Substitutions in a minibinder against a GntR family regulator

The target is a GntR family transcriptional regulator from Dietzia psychralcaliphila.

Target sequence: MSLAVDPASAEPPFRQLKGQIVEGVKRGALTPGTRLPAVRKLAEEVGVSTATAAKVYRELEESGVLEGRGRSGTFVSAADLPGSVLARAAEEFAERAAGSGFGAEEAVAAVRNAFGNLG

Starting binder sequence: SKEEAKEALEKLLRFADGDDDNLNYDPEMVLLAFKGAYEDKDYELSDEERDRVKKLYIEIYKGFQNDGAGTPEAKKEFDYYYEKIKKQ

Folding the sequences together gives this model.
């Protein structure tokens, strides 16, 4: 796997790294059960701070893309490929939206707006 | 919670010592633990431990600023404590 931050990109290094890991999982370049580099090694290889690398791993563990195994390290989750990651996120959002009294049409509009604001 | 923040601080100190390269921690929880270690009397830290926590806070803050990590709300709190640390 060839992770790299492009300093000329308008996308911040944090989002670039996070997106590359997600894309690697989606394409099958990072297969379920693959062990990722330790936080320090990842940060060194990519050229970001260790805190940034840790935050990327933390967020991807929260979303289910990666699985932390304590002192054994961080692994690509055994969960199904990209569809299940998106489905899980969509379920969580739908539950929050419905719990707040919003319908599906309102929720879809909010998601589209959120994508429009990504940057 | 105080327990989560204390655990995050302990993980940070082990990471700083090179003890656990596989450590996955939430940097924002570490910043909360910094507040507890430096402003509240709930934590008993040596002068050496306090200095290590200060250095790691600065490292996290600068990394987040440089790499575009963290939420806008977290950034405001990070900026506040960074300025306090600089005055020490």
């Amino acid at each position: 796997m060839s992770l790299a931050v492009d300093p000329a990109s308008a996308e911040p290094p944090f989002r670039q790294l996070k997106g590359q890991i997600v894309e690697g999982v989606k394409r099958g370049a990072l297969t379920p059960g693959t062990r990722l580099p330790a936080v320090r090694k990842l940060a060194e290889e990519v050229g970001v701070s260790t805190a940034t690398a840790a935050k990327v791993y933390r967020e991807l563990e929260e979303s289910g893309v990666l699985e932390g195994r304590g002192r054994s390290g961080t692994f690509v989750s055994a969960a199904d490929l990209p569809g299940s990651v998106l489905a899980r996120a969509a379920e969580e959002f739908a539950e929050r939206a419905a719990g707040s009294g919003f319908g599906a049409e309102e929720a879809v509009a909010a998601v589209r707006n959120a994508f429009g604001n990504l940057g | 919670s105080k327990e989560e923040a204390k655990e995050a601080l302990e993980k940070l100190l082990r990471f700083a010592d090179g003890d656990d390269d596989n450590l996955n921690y939430d940097p924002e929880m570490v910043l909360l633990a910094f507040k507890g270690a430096y402003e509240d009397k709930d934590y008993e830290l040596s002068d050496e431990e306090r200095d290590r926590v200060k250095k790691l806070y600065i490292e996290i803050y600068k990394g987040f600023q440089n790499d575009g990590a963290g939420t806008p709300e977290a950034k405001k709190e990070f900026d506040y404590y960074y300025e306090k640390i600089k005055k020490q």

Every structure and outcome here is computed, and none comes from a measurement.

1. The first candidate changes binder aspartate 21 to leucine and glutamate 28 to lysine, and predicted affinity falls sharply. In the starting design, loop residue Asp21 forms a salt bridge with target Arg40 and a backbone hydrogen bond with target Val39, while Glu28 has no steady contact. The candidate cannot be placed reliably. Leucine cannot keep the salt bridge, a plausible cost, though either substitution may contribute. The starting design remains the parent.

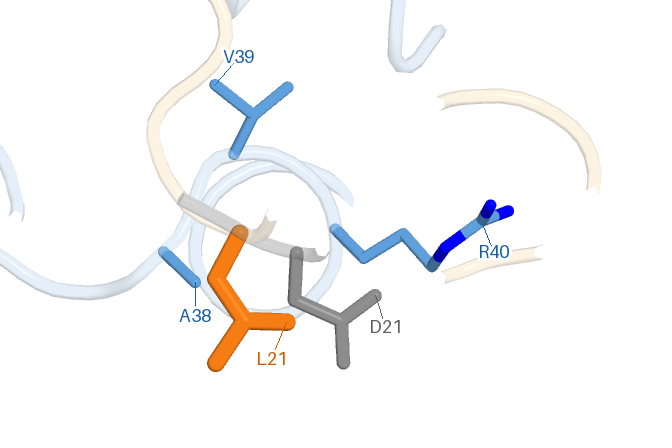
Aspartate 21 to leucine, overlaid on the parent's pose, with the old side chain gray, the new one orange and target Ala38, Val39 and Arg40 blue. Only one of the repeated predictions is pictured each time, with dashes for its possible hydrogen bonds; the text counts only contacts that most of the models share.

2. Changing binder aspartate 26 to tyrosine gives a poorer predicted binder. Asp26, in a loop, rests against target Arg58 and lies near the like charge of target Glu62. Tyrosine would remove that repulsion, yet no dependable complex emerges. The ring may be too bulky for this spot.

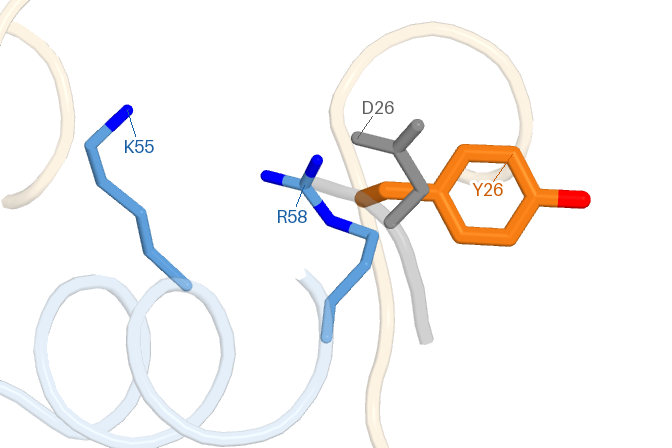
Aspartate 26 to tyrosine, with target Lys55 and Arg58.

3. Binder proline 27 to isoleucine, together with glycine 68 to glutamine, comes out far behind in the prediction. Pro27, in the second helix, leans on target Lys55, and loop residue Gly68 only grazes target Pro12 and Phe14. The new binding geometry is uncertain. Proline and glycine both shape the backbone, so replacing either could distort the binding face.

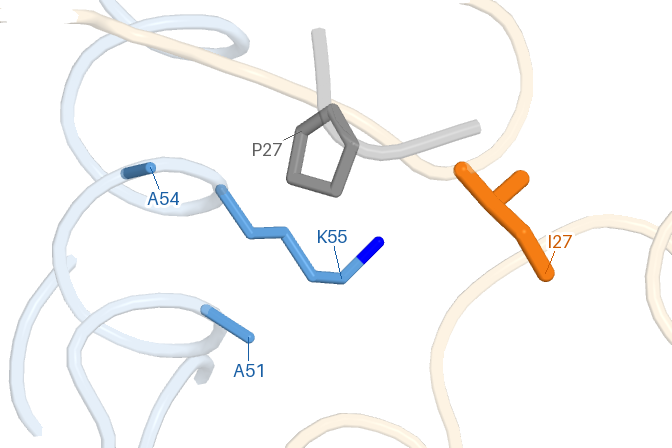
Proline 27 to isoleucine, with target Ala51, Ala54 and Lys55.

4. This candidate takes binder tyrosine 25 to phenylalanine and aspartate 67 to glutamate, and is disfavored by the calculation. Loop residue Tyr25 touches target Ala54. Asp67, in the third helix, nestles against target Pro13, Val48 and Thr52, hydrogen-bonds to Ser49 and Thr52, and pairs its backbone with that of Phe14. No trustworthy pose results. Glutamate keeps the charge but may overreach those partners, although this pair alone cannot assign the loss.

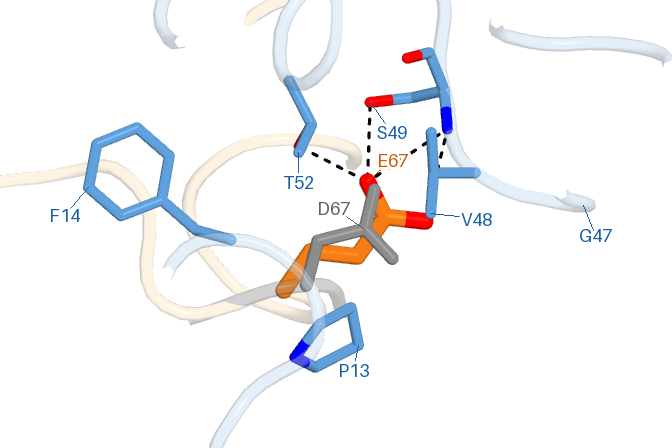
Aspartate 67 to glutamate, with target Pro13, Phe14, Gly47, Val48, Ser49 and Thr52.

5. With binder isoleucine 60 changed to phenylalanine and alanine 69 to methionine, predicted affinity falls steeply. Ile60, in the third helix, meets target Ala51, and Ala69, in the following loop, meets target Phe14. The candidate has no well-defined placement. Both substitutions add bulk where the surfaces already touch, so crowding at either site is possible.

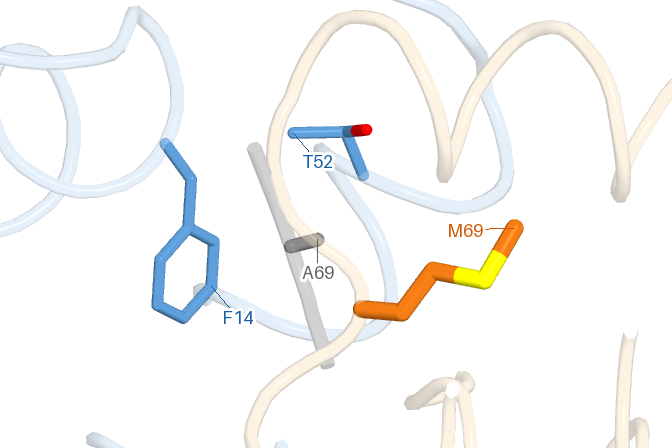
Alanine 69 to methionine, overlaid on the parent's pose, with target Phe14 and Thr52.

6. On its own, binder tyrosine 25 to phenylalanine comes out ahead in the prediction. The ring keeps its contact with target Ala54 and now also reaches Ala51. These small nonpolar side chains probably suit a ring without a hydroxyl. The result also points to Glu67 as the liability in candidate 4. This candidate becomes the parent.

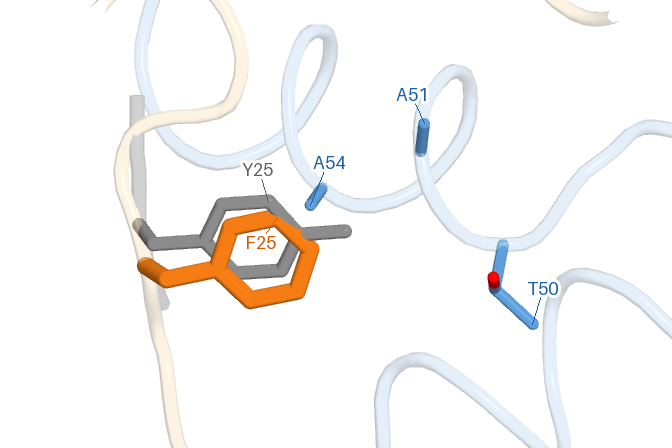
Tyrosine 25 to phenylalanine, with target Thr50, Ala51 and Ala54.

7. Binder phenylalanine 15 to tyrosine and aspartate 21 to asparagine together make a poorer predicted binder. In the first helix, Tyr15 retains the contact with target Thr50 and the backbone hydrogen bond to Arg40, but loses Val39. Asn21 gives up the salt bridge to target Arg40 and merely brushes the surface nearby. Binder Asp20 gains a hydrogen bond to the backbone of target Arg40, apparently too little to compensate. Either lost interaction could matter, and the parent stays.

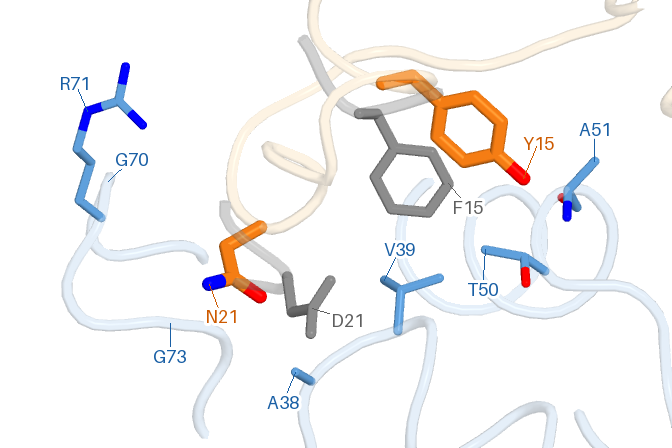
Phenylalanine 15 to tyrosine and aspartate 21 to asparagine, with target Ala38, Val39, Thr50, Ala51, Gly70, Arg71 and Gly73.

8. Changing binder leucine 23 to alanine and alanine 69 to methionine is strongly disfavored by the calculation. In the parent, loop residue Leu23 scarcely reaches target Val39, and Ala69 sits against target Phe14. The candidate's position on the target is unresolved. Met69 is shared with candidate 5, which makes it suspect, but neither case isolates it, and Leu23 may support its own loop.

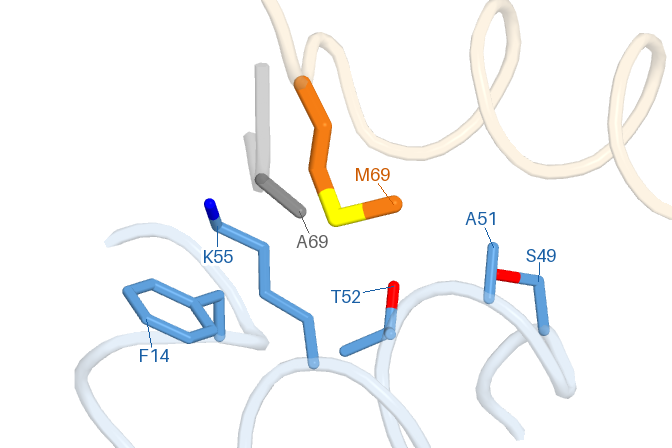
Alanine 69 to methionine, with target Phe14, Ser49, Ala51, Thr52 and Lys55.

9. Binder glycine 68 to serine yields a much poorer predicted binder. The glycine's faint contacts with target Pro12 and Phe14 do not explain such a loss, and the serine variant offers no reliable complex to inspect. The turn after binder Asp67 may need a backbone shape or close approach that only glycine allows, which would also fit candidate 3.

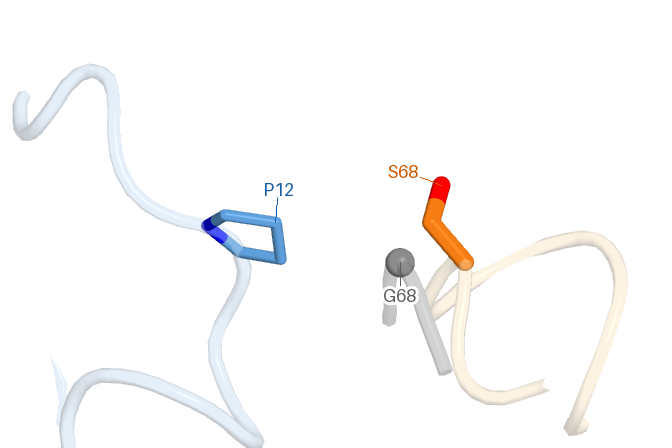
Glycine 68 to serine, with target Pro12.

10. When binder aspartate 67 changes to histidine, predicted affinity falls a long way. The parent's hydrogen bonds to target Ser49 and Thr52 give way to an uncertain pose. A small carboxylate is well suited to accepting bonds from hydroxyls and backbone amides, and a larger, mostly neutral ring probably cannot reproduce that arrangement.

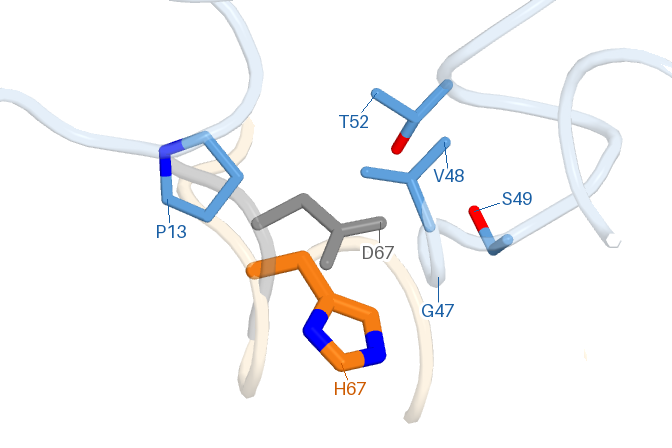
Aspartate 67 to histidine, overlaid on the parent's pose, with target Pro13, Gly47, Val48, Ser49 and Thr52.

11. This candidate takes binder asparagine 24 to methionine and phenylalanine 64 to tyrosine, and predicted affinity rises. Loop residue Asn24 hydrogen-bonds to target Glu61, whereas Met24 lies against target Tyr57, Arg58, Glu61 and Thr74. In the third helix, Tyr64 keeps target Ala51 and Lys55 but loses Thr52. Binder Asp19 also gains a salt bridge with target Arg71. Flexible, nonpolar methionine plausibly suits the ring and side-chain carbons around it, though its share of the gain is not isolated. Both substitutions are carried forward.

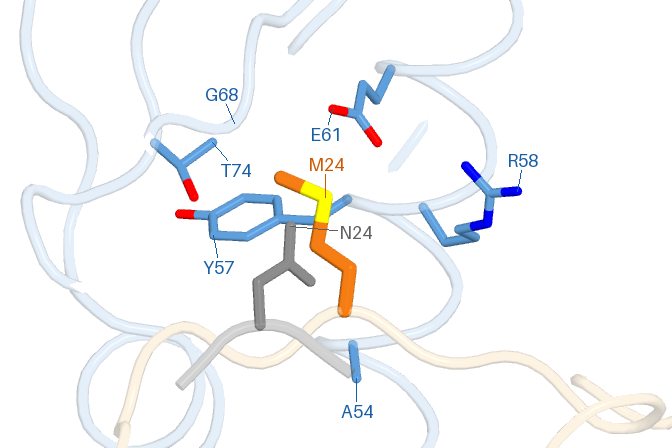
Asparagine 24 to methionine, with target Ala54, Tyr57, Arg58, Glu61, Gly68 and Thr74.

12. Binder asparagine 66 to lysine, paired with glycine 70 to tryptophan, is favored by the calculation. Asn66, in the third helix, has no lasting partner, while the longer Lys66 donates a hydrogen bond to the backbone of target Gly47. Binder Gly70, in a loop, skims target Lys55, but Trp70 makes no consistent contact, so contacts do not explain any benefit from it. Binder Tyr64 regains target Thr52. The lysine's bond may help, but the gain belongs to the pair, and both join the parent.

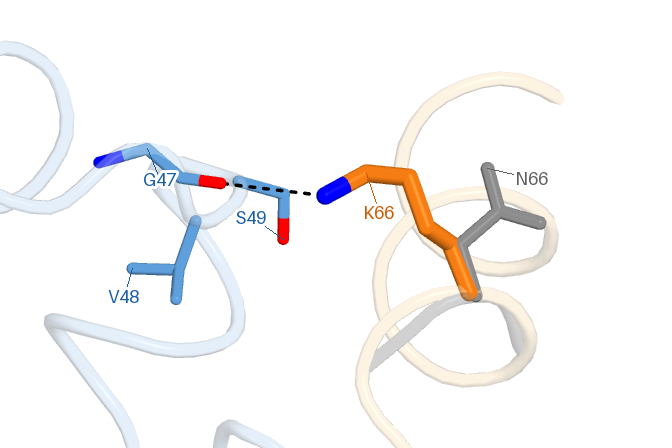
Asparagine 66 to lysine, with target Gly47, Val48 and Ser49.

13. Changing binder alanine 69 to glutamate puts the candidate far behind in the prediction. Glu69 still touches target Phe14, adding a salt bridge with target Arg15 and a backbone hydrogen bond to Lys55. The backbones of binder Gly63 and Gly68 gain bonds to target Ser49 and Thr52, respectively. However, binder Tyr64 loses target Thr52, and binder Lys66 loses target Gly47. These contacts do not readily explain so large a drop. Perhaps the bigger side chain forces the segment into a less suitable position.

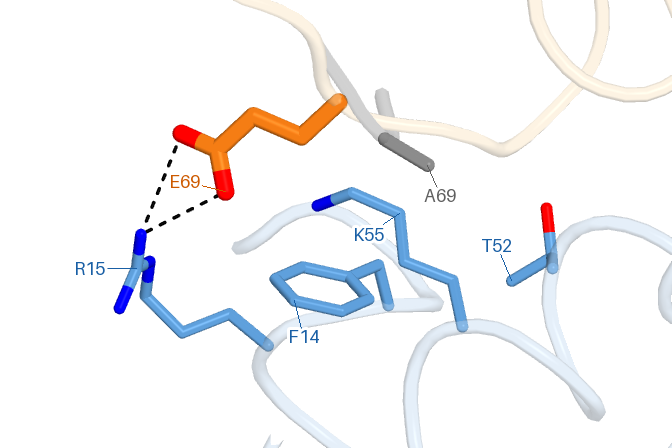
Alanine 69 to glutamate, with target Phe14, Arg15, Thr52 and Lys55.

14. Binder aspartate 67 to isoleucine is heavily disfavored by the calculation. The branched hydrocarbon cannot replace aspartate's side-chain hydrogen bonds to target Ser49 and Thr52, and no convincing complex is found. Taken with glutamate and histidine, this suggests that the site needs both a short side chain and hydrogen bond acceptors.

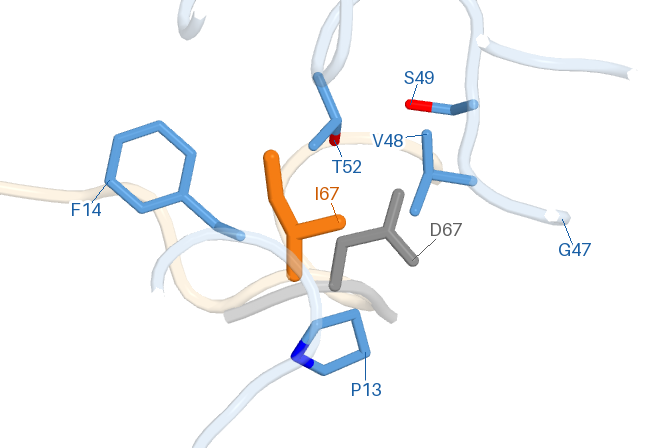
Aspartate 67 to isoleucine, overlaid on the parent's pose, with target Pro13, Phe14, Gly47, Val48, Ser49 and Thr52.

15. With binder aspartate 26 changed to serine, predicted affinity is about level. Ser26 removes the like charge near target Glu62 but hardly reaches target Arg58, so the effects may cancel. Tolerance of a small residue fits the idea that tyrosine is too large here. The parent keeps Asp26.

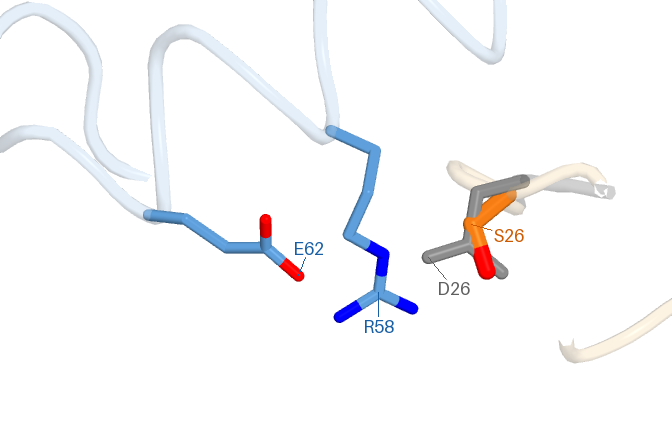
Aspartate 26 to serine, with target Arg58 and Glu62.

16. Binder aspartate 19 to proline makes a far poorer predicted binder. This loop position loses its salt bridge with target Arg71 and finds no other partner. Binder Phe15 loses its packing against target Val39, binder Asp21 loses its backbone bond to that residue, and binder Asn22 trades target Ala38 for Arg71. Proline appears to reshape the loop as well as remove a charge, and it is not retained.

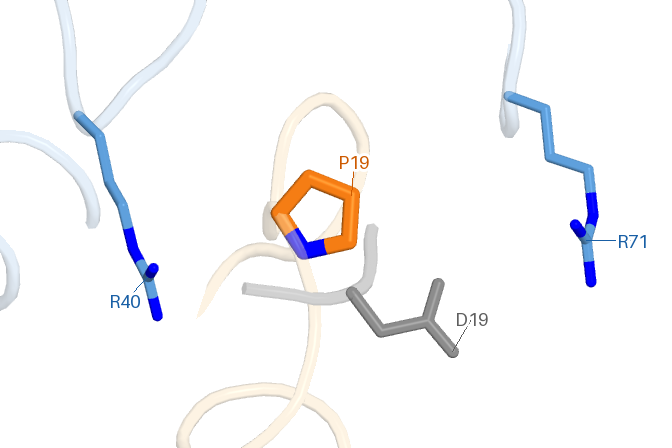
Aspartate 19 to proline, with target Arg40 and Arg71.

The best design overall is candidate 12, which carries Met24, Phe25, Tyr64, Lys66 and Trp70. It is a far better predicted binder than the starting design, and its interface is modelled with confidence.

Final binder sequence: SKEEAKEALEKLLRFADGDDDNLMFDPEMVLLAFKGAYEDKDYELSDEERDRVKKLYIEIYKGYQKDGAWTPEAKKEFDYYYEKIKKQ

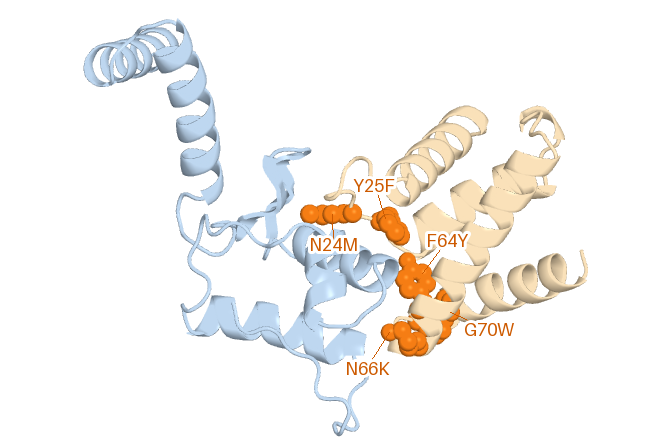
The whole final complex, with the target pale blue, the binder pale orange and the side chains that differ from the start as orange spheres.

The predictions favor a binder with polar anchors on either side of a largely nonpolar middle. One anchor is binder Asp67, bonded to target Ser49 and Thr52 and followed by the small residues Gly68 and Ala69 beside target Phe14. The other is an acidic loop, with binder Asp19 facing target Arg71 and binder Asp21 facing target Arg40.

In the middle, binder position 25 favors phenylalanine over tyrosine against target Ala51 and Ala54. Binder Phe15 covers target Val39 and Thr50, while binder Pro27, Ile60 and Tyr64 line the target helix around Ala51 and Lys55. A flexible nonpolar side chain at binder position 24 and a long hydrogen bond donor at 66 are each favored as part of a pair. Position 26 accepts aspartate or serine.

The predictions argue against glutamate, histidine or isoleucine at binder position 67, larger residues at 68 or 69, tyrosine at 26 and proline at 19. Removing the charge at 21 also looks risky, though that evidence comes only from paired substitutions.